# Minibinder design against a PRD domain-containing protein from Bacilli

Target sequence: MNLLTEQIMNKYEELFYMTKSCVSVLEEAWFIKMNDDDIAYLTIHLGGALRNSSAQTFKPTKVIIVCDEGIGVRKFLFKQCQAYLVRVQIDAVFTSEQFHSVKDILNSDVVISTSDGIDSPLPMMVIHPVLTDDDIVKLIAFVRTHGQESQHDFSDELDHLIKNYIKEDSERYTLRSQIEKIFRQELLLDLRN

Starting binder: SRAREILRSFLRELRDGNSTPEERELYDSVGRLARSGDPDDRERILERAGRLLARAIARERRR

All structures and binding outcomes described here were computed rather than measured.

## Around target W30 and V25

The first variant combined the binder swaps R12W, V30R, E47W and A49K, and predicted binding was much weaker. Binder V30 and A49 had rested against target W30, R12 against target V25, and E47 had grazed target Y41. No reliable pose emerged, though long, charged side chains plausibly fitted poorly beside the W30 ring.

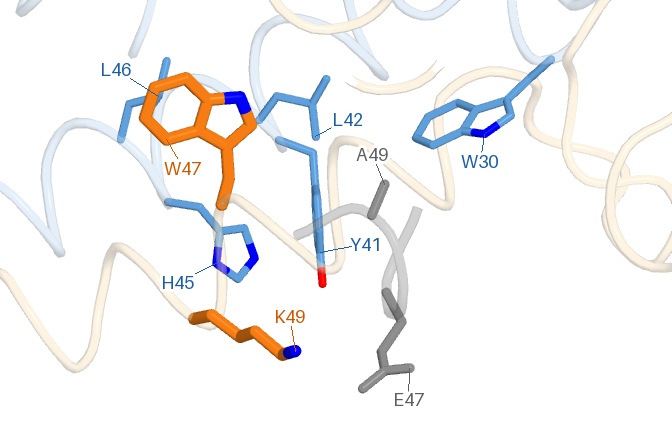
A49K and E47W near target W30, Y41 and H45, with old side chains gray, new ones orange and target residues blue. These views use one predicted model apiece and draw its polar contacts as dashes; only those that persist from model to model count as bonds in the text.

A3P, R8K, R15Q and Y27N together scored below the starting design. The original residues had met target M18, S21, C22, V25, A29 and W30, with R8 hydrogen-bonding to the S21 backbone. The new placement was uncertain; proline may have disturbed helix 1, and asparagine offered W30 no ring.

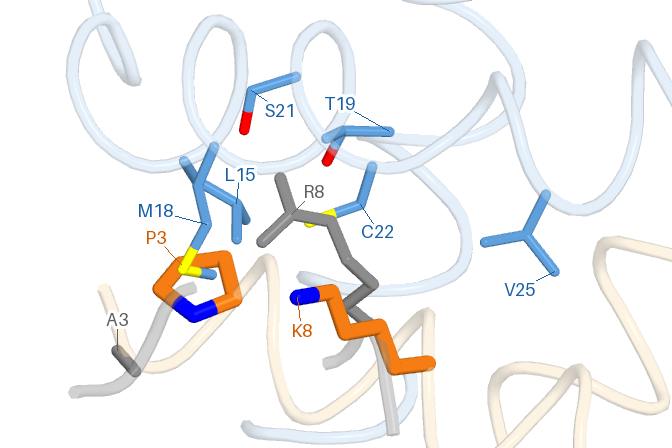
A3P and R8K near target M18, S21, C22 and V25.

V30F alone was predicted to diminish binding sharply. The helix 2 valine had touched target W30, and with phenylalanine the binder found no dependable pose. The site probably lacked room for a ring.

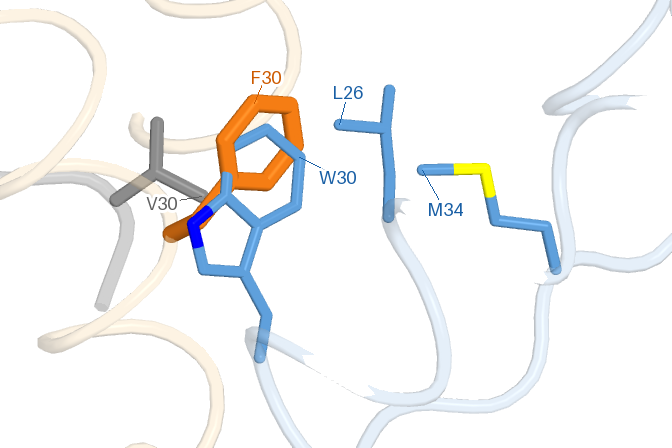
V30F near target L26, W30 and M34.

R4G with Y27W was predicted to be tolerated, scoring level with the start, which remained the running best. Tryptophan kept the contact with target W30 and added L26 and A29. Glycine only brushed target S21, where arginine had packed, and binder I57 lost its contacts as the pose shifted. Gains and losses may have cancelled.

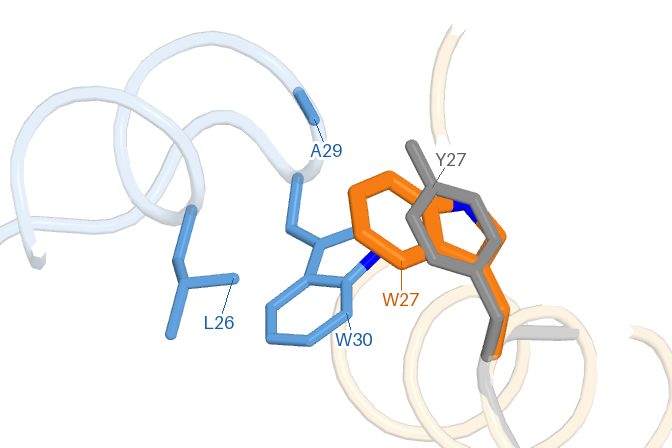
Y27W beside target L26, A29 and W30.

## Helix 3 and target D38 and Y41

E13D with E43A was predicted to boost binding, and the pair was carried forward. Neither position touched the target steadily before or after, so their contacts did not explain the gain. The binder adopted a different pose, perhaps helped by losing a negative charge on helix 3.

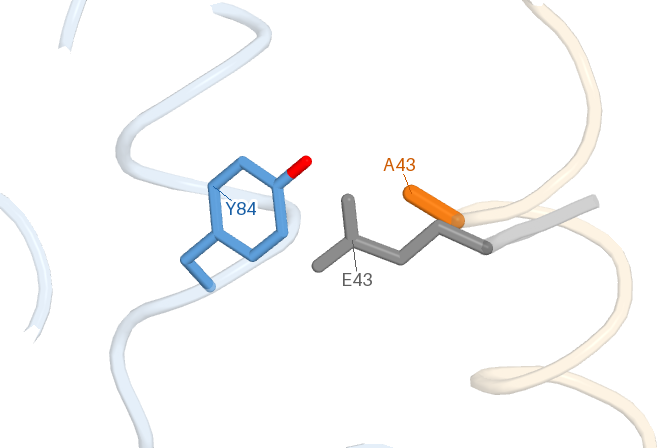
E43A with target Y84.

R8Q, Y27V, L46F and A49S scored far below the new running best. Q8 still met target V25, and F46 kept the leucine's partners, target M34, D38 and Y41. However, V27 hardly reached target W30 and S49 no longer packed against it, suggesting that poorer coverage of this ring contributed.

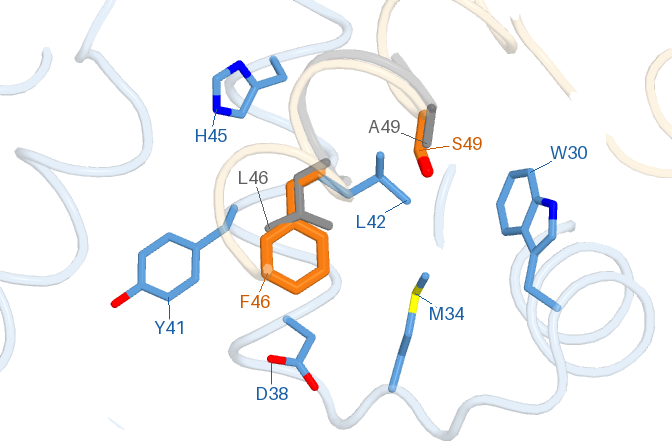
L46F and A49S near target W30, M34, Y41 and L42.

With S1K, L7I, L46F and E47K, predicted binding was far weaker and the pose unresolved. Binder L7 had lain against target C22, V25 and L26, L46 against M34, D38 and Y41, and E47 against H45. Reshaping two hydrophobic contacts while reversing a charge left no single culprit.

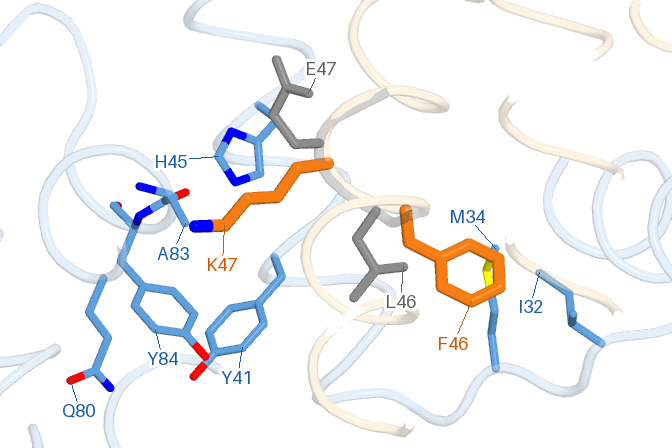
L46F and E47K near target M34, Y41 and H45.

## Around target M18 and L50

A3F with R62Y left predicted binding about the same and was not kept. On helix 1, phenylalanine retained alanine's contact with target M18 and exchanged C22 for Y165, while binder I57 lost M18. Y62 only skimmed target T57. The added bulk seemingly redistributed contacts without improving them.

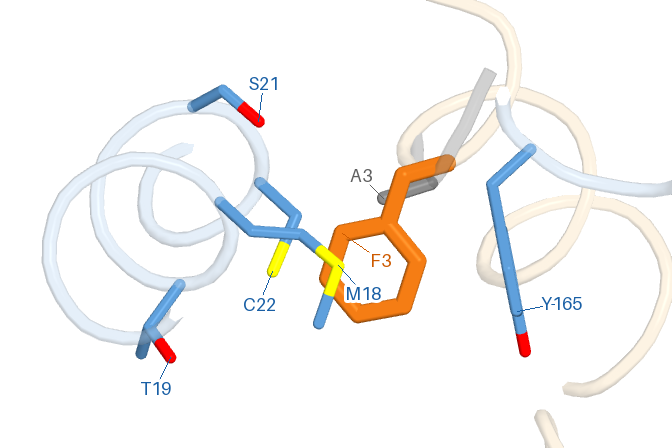
A3F near target M18, C22 and Y165.

The combination of A43I, L46N, I57V and R62L was predicted to be damaging. Binder N46 hydrogen-bonded to target D38 but lost the leucine's contact with M34, and position 57 moved from target M18 to L50. I43 and L62 had no steady partners. The polar bond may have been poor compensation for lost hydrophobic packing.

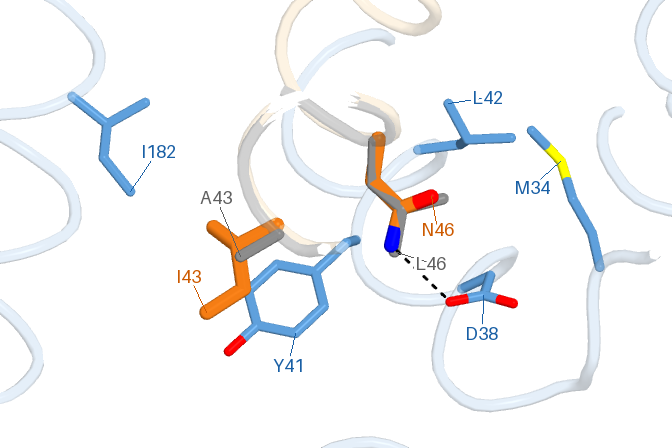
L46N and A43I near target M34, D38 and Y41.

A58I alone scored far above the running best and was carried forward. Alanine, late in helix 3, had made no steady contact, whereas isoleucine reached target L50 and S53. The pose shifted, bringing binder A43 against target Y41 and binder A49 against target L42. The larger hydrophobic side chain probably filled unused space and seated the whole helix better.

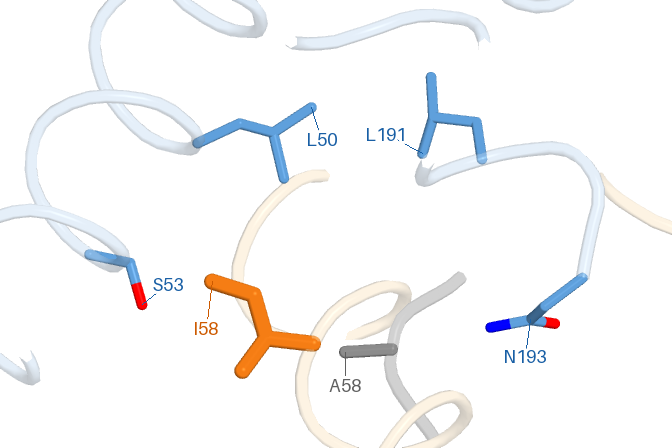
A58I beside target L50 and S53.

## Target W30, D38 and the interface rim

Y27I with R42E made predicted binding much weaker, with no trustworthy pose. Binder Y27 had covered target W30, while R42 had formed a salt bridge with target D38 and a hydrogen bond to the K33 backbone. Glutamate could supply neither and would likely repel D38, although the lost aromatic ring may also have mattered.

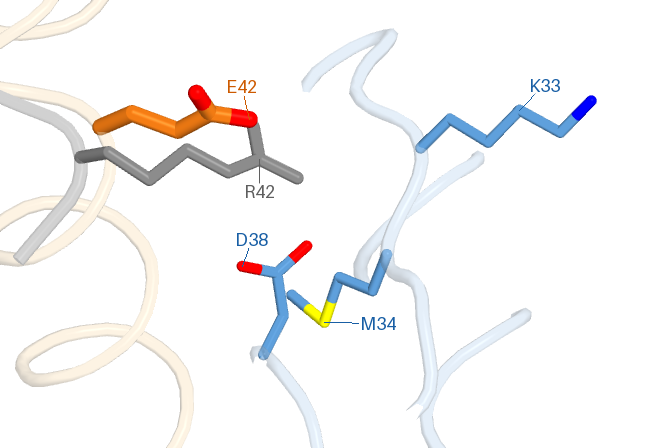
R42E near target K33, M34 and D38.

L14S, V30I, E60D and R61A were together predicted to be advantageous, giving a new running best. I30 kept the contact with target W30, and binder L11 joined it there, while helix 1 lost contacts with target S21 and C22. D60 grazed target Y165; S14 and A61 had no steady partners. Snugger packing around W30 was a plausible cause, but no swap was isolated.

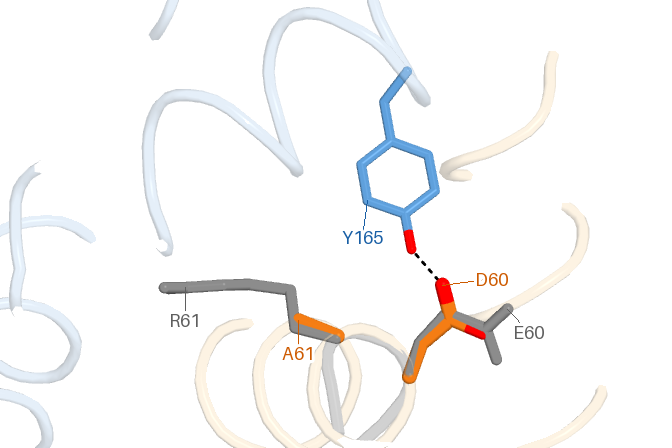
R61A and E60D near target Y165.

R55F made no clear difference to predicted binding and was not kept. Neither side chain at this helix 3 position engaged the target steadily. Binder S1 regained a hydrogen bond to target S21, without evident benefit.

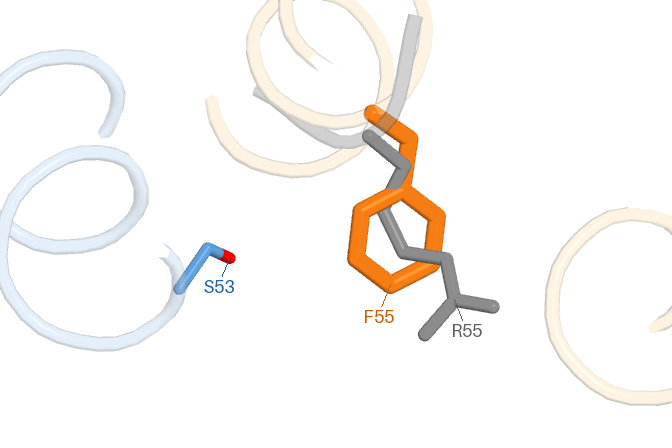
R55F with target S53.

## Helix 1 and target C22, V25 and L26

A3V, L7Y, L46F and L53I scored well below the running best. V3 and Y7 added target C22, F46 added I32 and L42, and I53 exchanged C22 for L26. Yet binder A43 and A49 lost target Y41 and L42, the contacts that had arrived with A58I. The bulkier residues may have pushed helix 3 out of its seat.

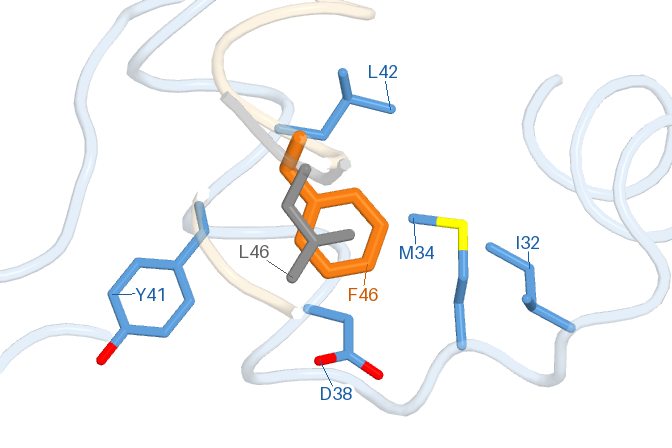
L46F among target I32, M34, D38, Y41 and L42.

D16R was predicted to be neutral and was set aside. Neither residue held a target contact, which probably explained why reversing this helix 1 charge mattered so little.

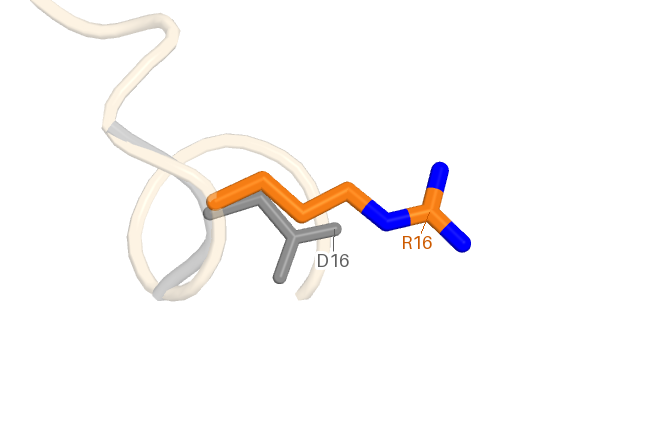
D16R, with no target residue close enough to draw.

For L7Y, L11A, D60I and R62M, predicted binding was far weaker. Y7 met target C22 instead of V25 and L26, A11 no longer reached W30, and binder A49 lost target L42. I60 had no steady partner. M62 found target I179 and F183, but these outlying contacts apparently could not offset the central losses.

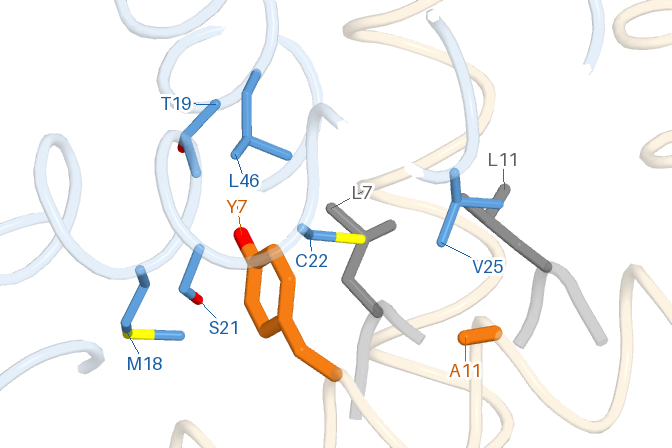
L7Y and L11A near target C22 and V25.

## What the predictions favor

The overall best design carried E13D, L14S, V30I, E43A, A58I, E60D and R61A. It scored far above the start, with a confidently predicted interface.

Final binder: SRAREILRSFLRDSRDGNSTPEERELYDSIGRLARSGDPDDRARILERAGRLLARAIIRDARR

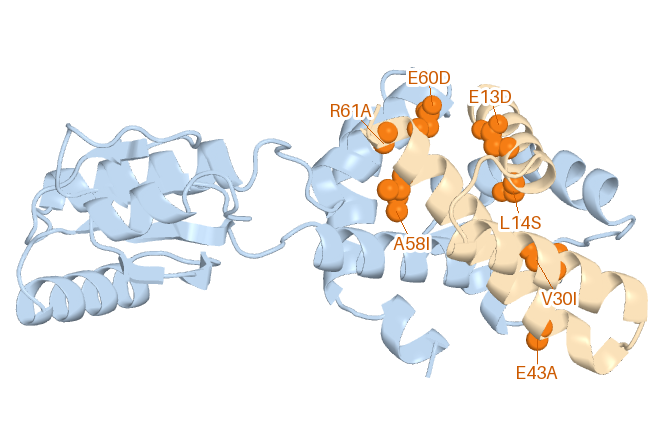
The final complex, with the target pale blue, the binder pale orange and side chains changed from the start as orange spheres.

The predictions favored hydrophobic coverage of target W30 by binder L11, an aromatic residue at 27, and valine or isoleucine at 30. Binder L7 covered target V25 and L26, while R2, A3 and I6 met target Y165.

Along helix 3, the favored pattern was a positive R42 facing target D38, a leucine at 46 against target M34 and Y41, and small alanines at 43 and 49 against target Y41 and L42. Binder L53 and I57 covered target C22 and M18. Isoleucine at 58, reaching target L50, gave the clearest single gain in predicted binding.

Phenylalanine at binder position 30 was the clearest thing to avoid. Variants with phenylalanine or asparagine at 46, isoleucine or tyrosine at 7, a nonaromatic residue at 27, lysine or serine at 49, or glutamate at 42 also fared worse, though always alongside other swaps. Changes at the noncontacting positions 16 and 55 offered no predicted benefit.